Reading the interface between a nanobody and a DUF99 family protein

The target is a DUF99 family protein from the TACK group of archaea. The site combines its N-terminal stretch with nearby loops, helices and a little strand, presenting hydrophobic side chains alongside charged ones, mostly basic.

Target sequence: MTRTLTVKKEIRTLGLDLCNPRRLMGAVTRGSDYLDGVLVLPSKPTLESIQVASAIIRKRFFPELRLIMTHDPEKQLNPDEIERLTKLPVITVNSTRKRRSDGFKSYKVGQKQLQVKSYLPRRILQEILSTTWTTGMLPEPLRIAHLLARSRFSRKHPFPSQQINSPPRSLDSGTCFAVLS

The binder is a 124-residue nanobody that starts as: EVQLVESGGGLVQPGGSLRLSCAASRFGPFFPYMYWVRQAPGKGLEWVSEIDRSGSSTKYPDSVKGRFTISRDNAKNTLYLQMNSLRPEDTAVYYCAANVFSSGPPPSGDFDYRGQGTLVTVSS

A model of the two together, with the target as the first chain:
């Protein structure tokens, strides 16, 4: 009579990273093992949840996609709208050490810890994290998306403009640096 | 774990009404969408209703639109289907169903969760 839902080891998950001010970066993985695809959307002039959901739905990987994770420290997206439009569960990840009371709960995998907000039951969330989070500071779809967002030494600078290349201030997000530090 | 149990089926005359219930152990805000589907004798599953997490967005196929009303009470973990103006072609086993990892209602009836069903017979 009762069916127990299990998380498949190859669950296809899209991780969305919004730390890059110019682009949303997405990565689709099978559990923690394979990269199946990427998604790149410009964040300017604006980034709306409906535009993000539409882009996800149009991708060839969408029929196999089962789960969306977001790392959105500036709250640019509405997770409920993404869920409504895609009909997929959305997990919001928060890496900051600041106390969060708006539905975030702490989860551990081994010695690693992460704050997650989701409607999913704790058992299912724990299983998702165990399946997708084997290395690094983030579950694999988010880790890859974040690496793609931060891989920006792409232009050669023949001479330094050190005054204009001052270290980024924490003007928009200390949380993105905290996740990586 | 999540368990879906339907009730409220029975024998009813054409033009009559029934209210189906679906009790869930943990379906409050758990499922983004829930569904009623039905299976007539010798036929495949047919989608008959959809409701979102909040209960504010509902959808129906033309075959039942205006006669059936889906609702949910997340505090009581209960999904309902009010069926009015019943017709003999509404005779079927009715299932409540939900997806966690699947987008939308599959035509094949391949839901993540489905109850055991409740029989509705519309006959003179």
């Amino acid at each position: 009579m009762t069916r127990t839902l299990t998380v498949k080891k190859e669950i296809r998950t899209l991780g969305l990273d919004l730390c890059n001010p110019r682009r949303l970066m997405g990565a689709v993985t099978r559990g923690s093992d394979y990269l199946d695809g990427v998604l790149v959307l410009p964040s300017k002039p604006t980034l709306e949840s409906i535009q993000v959901a539409s882009a996800i739905i149009r991708k060839r990987f969408f029929p196999e996609l089962r789960l969306i994770m977001t790392h959105d420290p500036e709250k640019q997206l509405n997770p409920d709208e993404i869920e409504r439009l895609t009909k997929l569960p959305v997990i919001t990840v928060n890496s900051t050490r600041k106390r969060r009371s708006d539905g975030f709960k702490s989860y551990k995998v081994g010695q690693k810890q992460l704050q997650v907000k989701s409607y999913l039951p704790r058992r299912i969330l724990q299983e998702i994290l165990s399946t997708t989070w084997t290395t690094g500071m983030l579950p694999e779809p988010l880790r890859i998306a974040h690496l793609l967002a931060r891989s920006r030494f792409s232009r050669k600078h023949p001479f330094p403009s050190q005054q204009i290349n001052s270290p980024p201030r924490s003007l928009d997000s200390g949380t993105c640096f905290a996740v990586l530090s | 774990e999540v368990q879906l149990v339907e009730s409220g089926g029975g024998l009813v005359q054409p033009g009559g009404s029934l209210r189906l219930s679906c009790a869930a152990s943990r379906f409050g805000p758990f499922f983004p969408y829930m569904y009623w589907v039905r299976q007539a004798p010798g036929k495949g599953l047919e989608w008959v209703s959809e409701i979102d997490r909040s209960g504010s967005s509902t959808k129906y196929p033309d075959s039942v639109k205006g006669r059936f009303t889906i609702s949910r009470d997340n505090a009581k973990n209960t999904l309902y289907l009010q069926m009015n103006s019943l017709r003999p072609e509404d005779t079927a086993v009715y299932y409540c169903a939900a997806n966690v990892f699947s987008s939308g209602p599959p035509p094949s009836g391949d839901f993540d969760y489905r109850g055991q069903g409740t029989l509705v017979t519309v006959s003179s």

Every structure and binding outcome here comes from prediction, and none has been measured. Residues are numbered sequentially along each chain, not by an antibody scheme. Each round makes one swap in the parent sequence, meaning the best binder so far.

Round 1 makes p.Arg53Ser in CDR2, where the arginine forms a salt bridge with target Glu83 and rests against target Tyr119. The predicted effect on affinity is detrimental, so Arg53 stays. The variant cannot be placed reliably on the target. Serine is short and neutral, and probably replaces neither interaction.

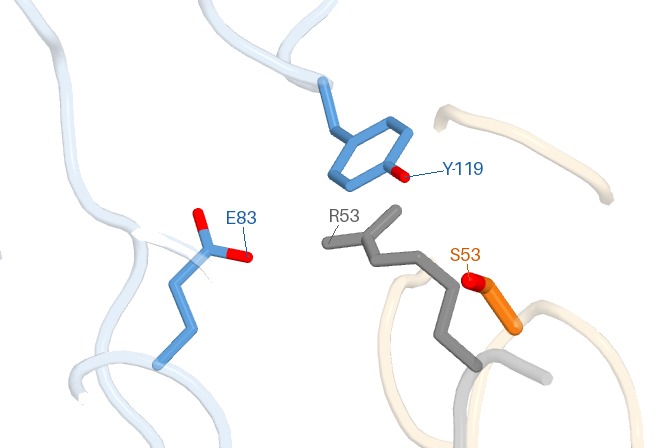
The p.Arg53Ser swap beside target Glu83 and Tyr119, with the old side chain gray, the new one orange and target residues blue. Here and below, any dashes link polar atoms that lie close in one sampled model; a bond that most other predictions lack is treated as absent in the text.

Round 2 makes p.Tyr33Trp in CDR1. The tyrosine hydrogen-bonds to the backbone of target Arg84 and lies against target Lys87. The variant complex is predicted to hold together more tightly, and this becomes the parent sequence. Tryptophan keeps the Lys87 contact but shows no hydrogen bond at this stage. Its broader ring may cover the lysine's hydrocarbon stem better, although the contacts alone do not explain the gain.

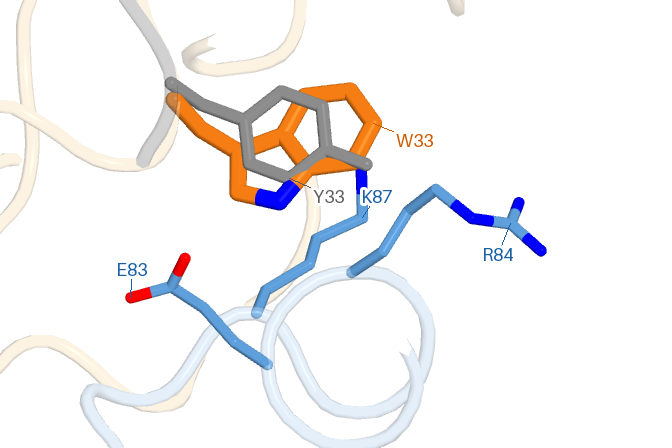
The p.Tyr33Trp swap with target Glu83, Arg84 and Lys87.

Round 3 makes p.Ser103Asp in CDR3, where the serine only grazes target Leu88. This variant is expected to be a far weaker binder than the parent sequence and is dropped. No dependable binding arrangement emerges. A plausible reason is the cost of stripping water from a carboxylate beside a hydrophobic surface.

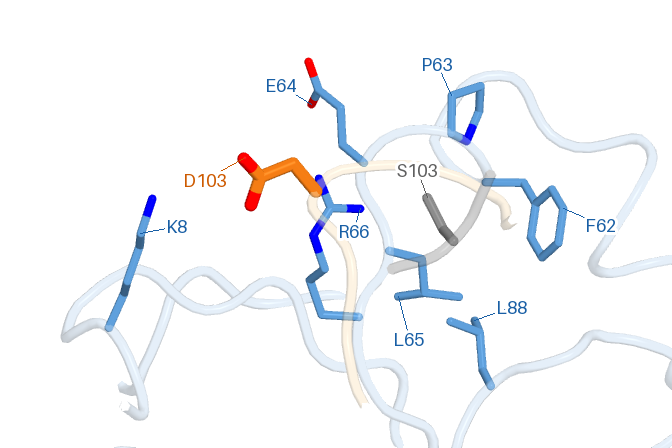
The p.Ser103Asp variant laid onto the parent's pose, near target Phe62, Glu64, Arg66 and Leu88.

Round 4 makes p.Arg53Met, replacing the CDR2 arginine that still pairs with target Glu83 and touches Tyr119. Relative to the parent sequence, the swap is predicted to strongly disfavor complex formation, and Arg53 remains. The modelled placement is uncertain. Methionine offers length without charge, so its failure alongside serine's suggests that the salt bridge is what matters.

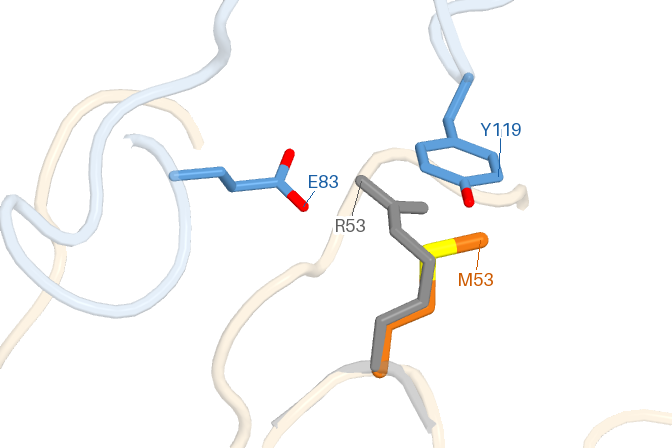
The p.Arg53Met variant laid onto the parent's pose, with target Glu83 and Tyr119.

Round 5 makes p.Asp112Trp in CDR3, where the aspartate's backbone hydrogen-bonds to target Arg3. The computed effect on affinity is severely detrimental, and the swap is discarded. The new contacts cannot be assigned with confidence. A backbone bond does not make a side chain dispensable: the bulky ring may distort the loop, or the negative charge may be useful near this basic surface.

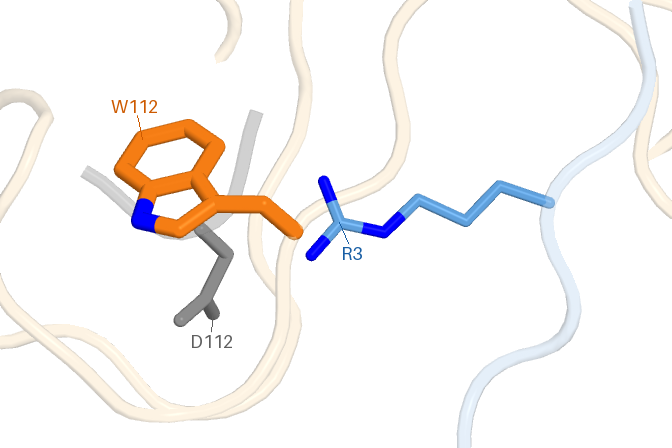
The p.Asp112Trp swap with target Arg3.

Round 6 makes p.Pro32Glu in CDR1, where proline sits against target Glu83. The resulting complex is predicted to be much looser than the parent's, so Pro32 is retained. The variant finds no convincing position on the target. Repulsion between the new carboxylate and Glu83 is a likely cause.

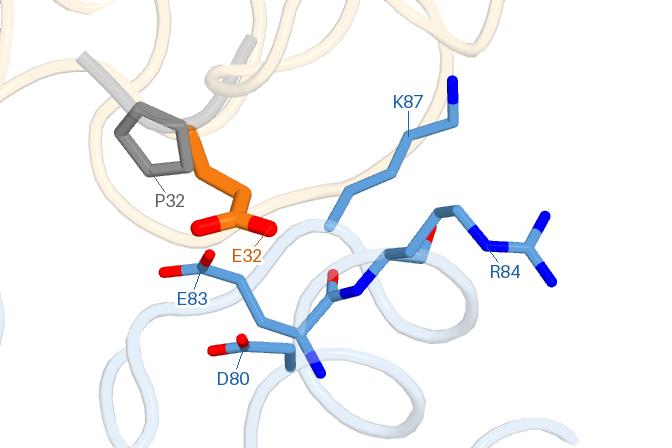
The p.Pro32Glu variant laid onto the parent's pose, with target Asp80, Glu83, Arg84 and Lys87.

Round 7 makes p.Phe101Gln in CDR3. The phenylalanine nestles among target Leu5, Val7, Ile11, Arg66, Pro89 and Ile128, while its backbone hydrogen-bonds to Arg66. As a variant of the parent sequence, this is modelled as a far weaker binder and is set aside. No trustworthy complex results, probably because a polar amide is a poor substitute for a ring in this largely hydrophobic pocket.

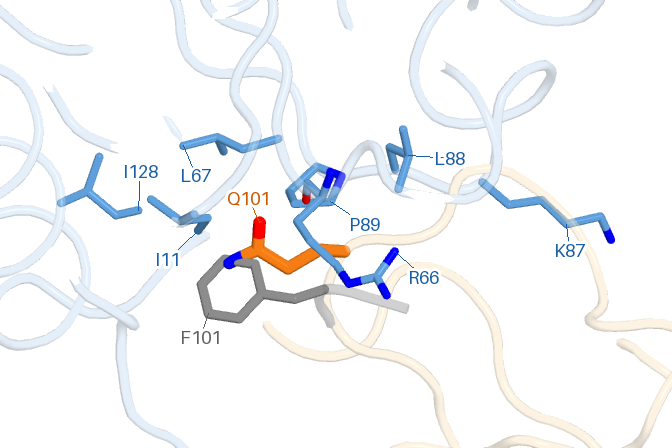
The p.Phe101Gln variant laid onto the parent's pose, near target Ile11, Arg66, Pro89 and Ile128.

Round 8 makes p.Tyr35Gln, at a CDR1 position with no consistent target contact. In the prediction, the swap seems to disfavor complex formation, and the parent sequence stands. The binder's placement becomes unreliable. No direct contact explains this, but the tyrosine may support the binding loops from within the nanobody.

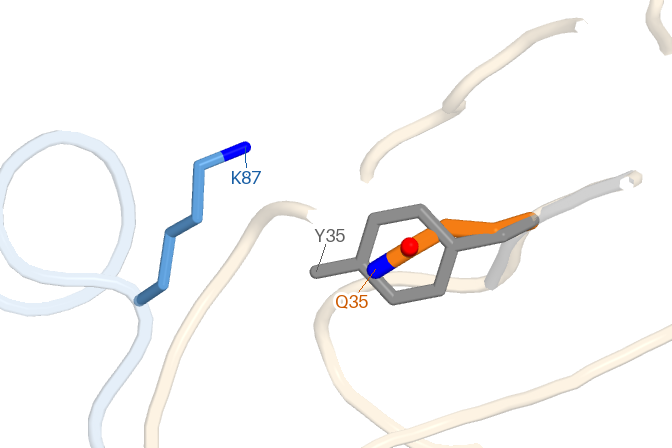
The p.Tyr35Gln variant laid onto the parent's pose, with target Lys87.

Round 9 makes p.Pro32Ala, replacing the CDR1 proline that touches target Glu83. Essentially no effect on affinity is expected, and the parent sequence keeps proline. Alanine makes the same contact. Read together with round 6, this suggests that the proline ring is optional, provided the side chain stays small and uncharged.

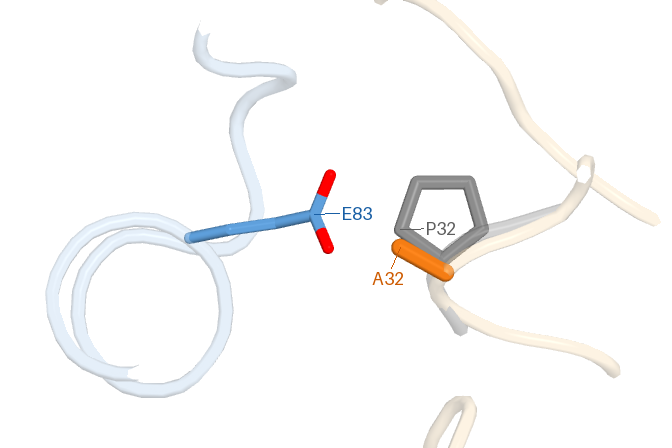
The p.Pro32Ala swap with target Glu83.

Round 10 makes p.Pro106Ser in CDR3, where the proline has no lasting contact with the target. The variant is computed to bind more tightly than the parent sequence, and Ser106 is carried forward. Serine does not engage the target either, but contacts appear elsewhere. Binder Val2 forms a backbone-to-backbone hydrogen bond with target Arg3, binder Trp33 hydrogen-bonds to the backbone of target Arg84, and binder Ser103 meets target Phe62. Releasing the proline's constraint may let the loop, and with it the whole nanobody, settle better.

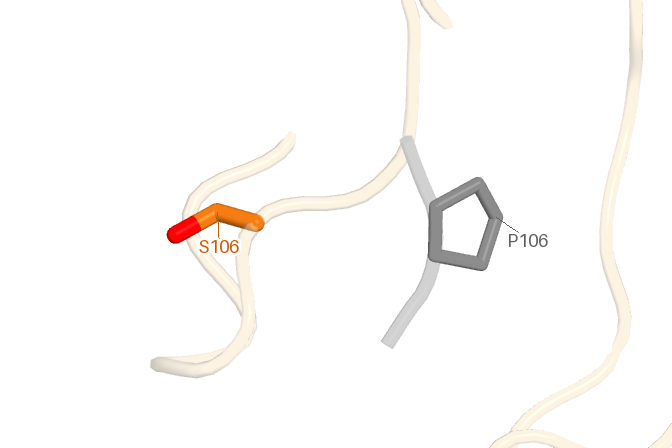
The p.Pro106Ser swap, with the old binder laid onto the new pose and no target residue near enough to draw.

Round 11 makes p.Pro29Ser in CDR1, where proline leans on target Tyr119. The variant is a stronger predicted binder and becomes the parent sequence. Serine only brushes Tyr119, so direct packing does not account for the improvement. A more relaxed loop backbone is one possibility.

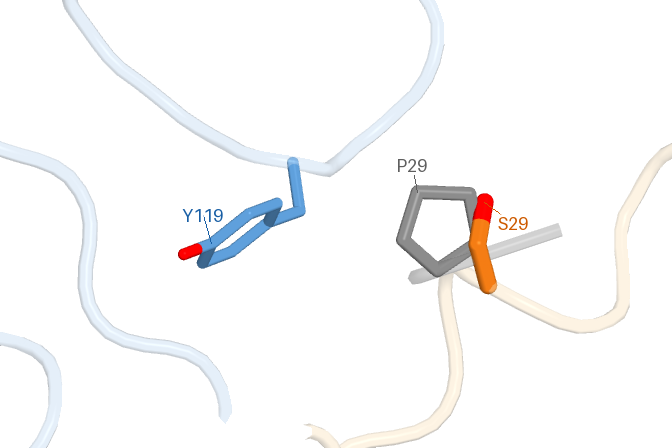
The p.Pro29Ser swap with target Tyr119.

Round 12 makes p.Phe101Tyr. The CDR3 phenylalanine has the contacts described in round 7 and now also reaches target Ile124. Relative to the parent sequence, the swap is modelled as strongly disfavoring complex formation, so Phe101 stays. The variant has no well-defined bound position. Tyrosine adds only a hydroxyl, which suggests that the pocket lacks room or a partner for it, in keeping with the poor showing of polar glutamine.

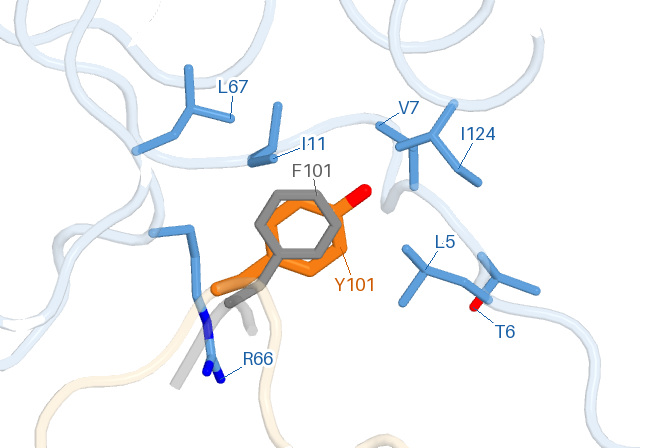
The p.Phe101Tyr swap among target Leu5, Val7, Ile11, Arg66 and Ile124.

Round 13 makes p.Gly28Phe in CDR1, where glycine makes no persistent target contact. The predicted effect on affinity is beneficial, and Phe28 joins the parent sequence. The new ring has no regular partner on the target either, leaving the gain unexplained by contacts. Replacing a flexible glycine might steady the loop.

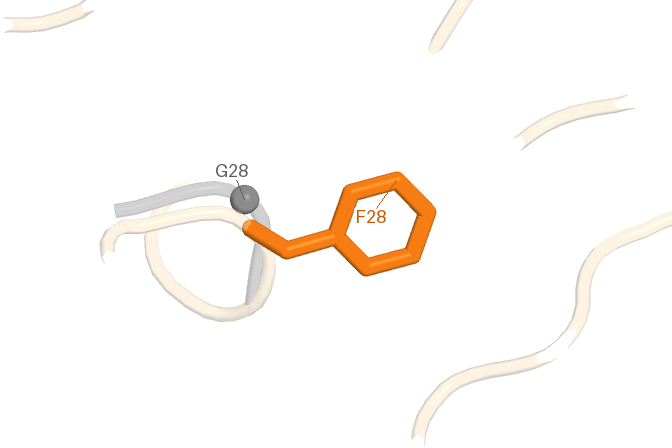
The p.Gly28Phe swap, with no target residue near enough to draw.

Round 14 makes p.Ser103Ile in CDR3, where serine now fits against target Phe62 and Leu88. The complex is expected to be much less tight than the parent's, and Ser103 is kept. Isoleucine merely skims target Pro63 and Arg66, while binder Phe101 loses contact with target Ile124. The branched side chain probably displaces the loop. Since aspartate also fares badly, limited space may explain both results.

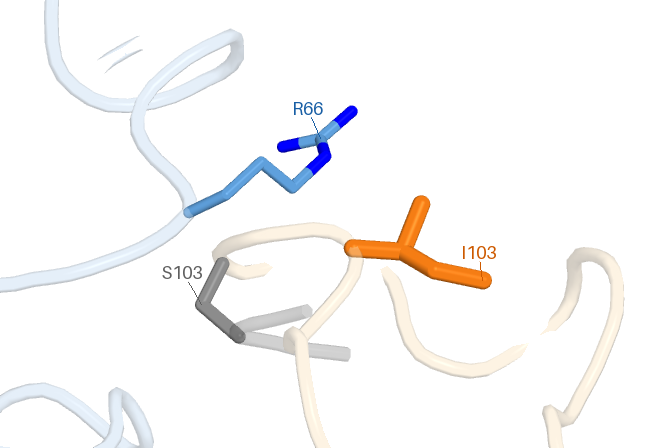
The p.Ser103Ile swap near target Arg66, with the old binder laid onto the new pose.

Round 15 makes p.Trp33Tyr, restoring the starting CDR1 residue. The tryptophan lies against target Arg84 and Lys87 and hydrogen-bonds to the Arg84 backbone. As a variant of the parent sequence, this is predicted to be a far weaker binder, so Trp33 remains. Tyrosine reproduces those local contacts, but the backbone bond between binder Val2 and target Arg3 disappears. The larger ring may influence how the whole nanobody sits, and the preference agrees with round 2.

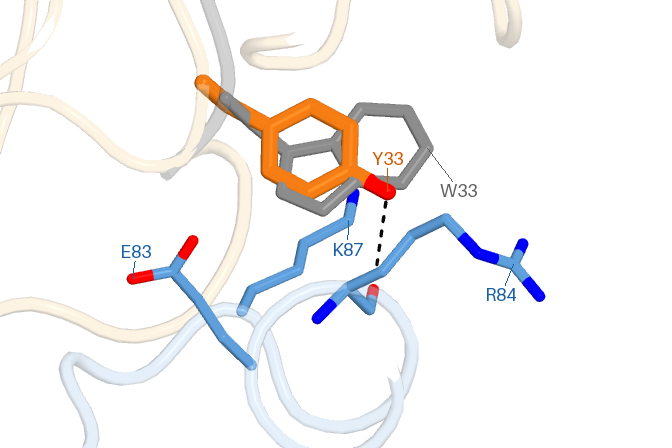
The p.Trp33Tyr swap with target Glu83, Arg84 and Lys87.

The best design overall is the one from round 13, carrying p.Gly28Phe, p.Pro29Ser, p.Tyr33Trp and p.Pro106Ser. It is predicted to bind far better than the start, and its interface is modelled with confidence.

Final sequence: EVQLVESGGGLVQPGGSLRLSCAASRFFSFFPWMYWVRQAPGKGLEWVSEIDRSGSSTKYPDSVKGRFTISRDNAKNTLYLQMNSLRPEDTAVYYCAANVFSSGPSPSGDFDYRGQGTLVTVSS

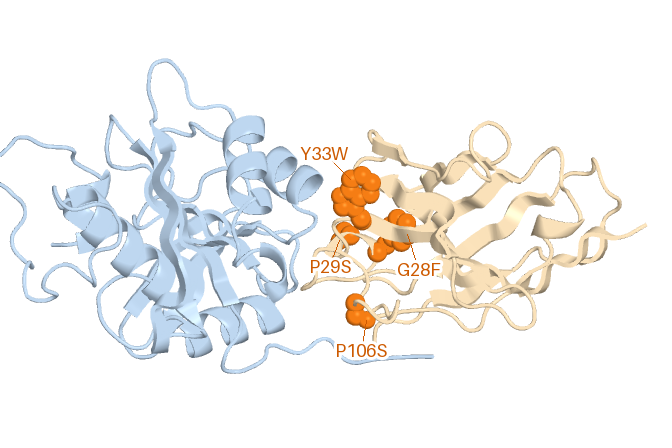
The whole final complex, with the target pale blue, the binder pale orange and side chains that differ from the start as orange spheres.

The predictions favor a binder that puts Phe101 in the hydrophobic pocket, pairs the positive Arg53 with target Glu83, and lays the broad ring of Trp33 against target Arg84 and Lys87. Around these, they favor a small serine at binder position 103, proline or alanine at 32, and retention of Asp112 and Tyr35. Binder Phe30 against target Leu120 and Pro121, and the salt bridge from binder Glu50 to target Lys87, also belong to the interface, though no swap tests them.

The predictions also prefer binder Phe28, Ser29 and Ser106, probably for loop shape, since these make little or no contact. They argue against polar groups at 101, larger side chains at 103, an acid at 32, a neutral residue at 53 and a bulky aromatic at 112.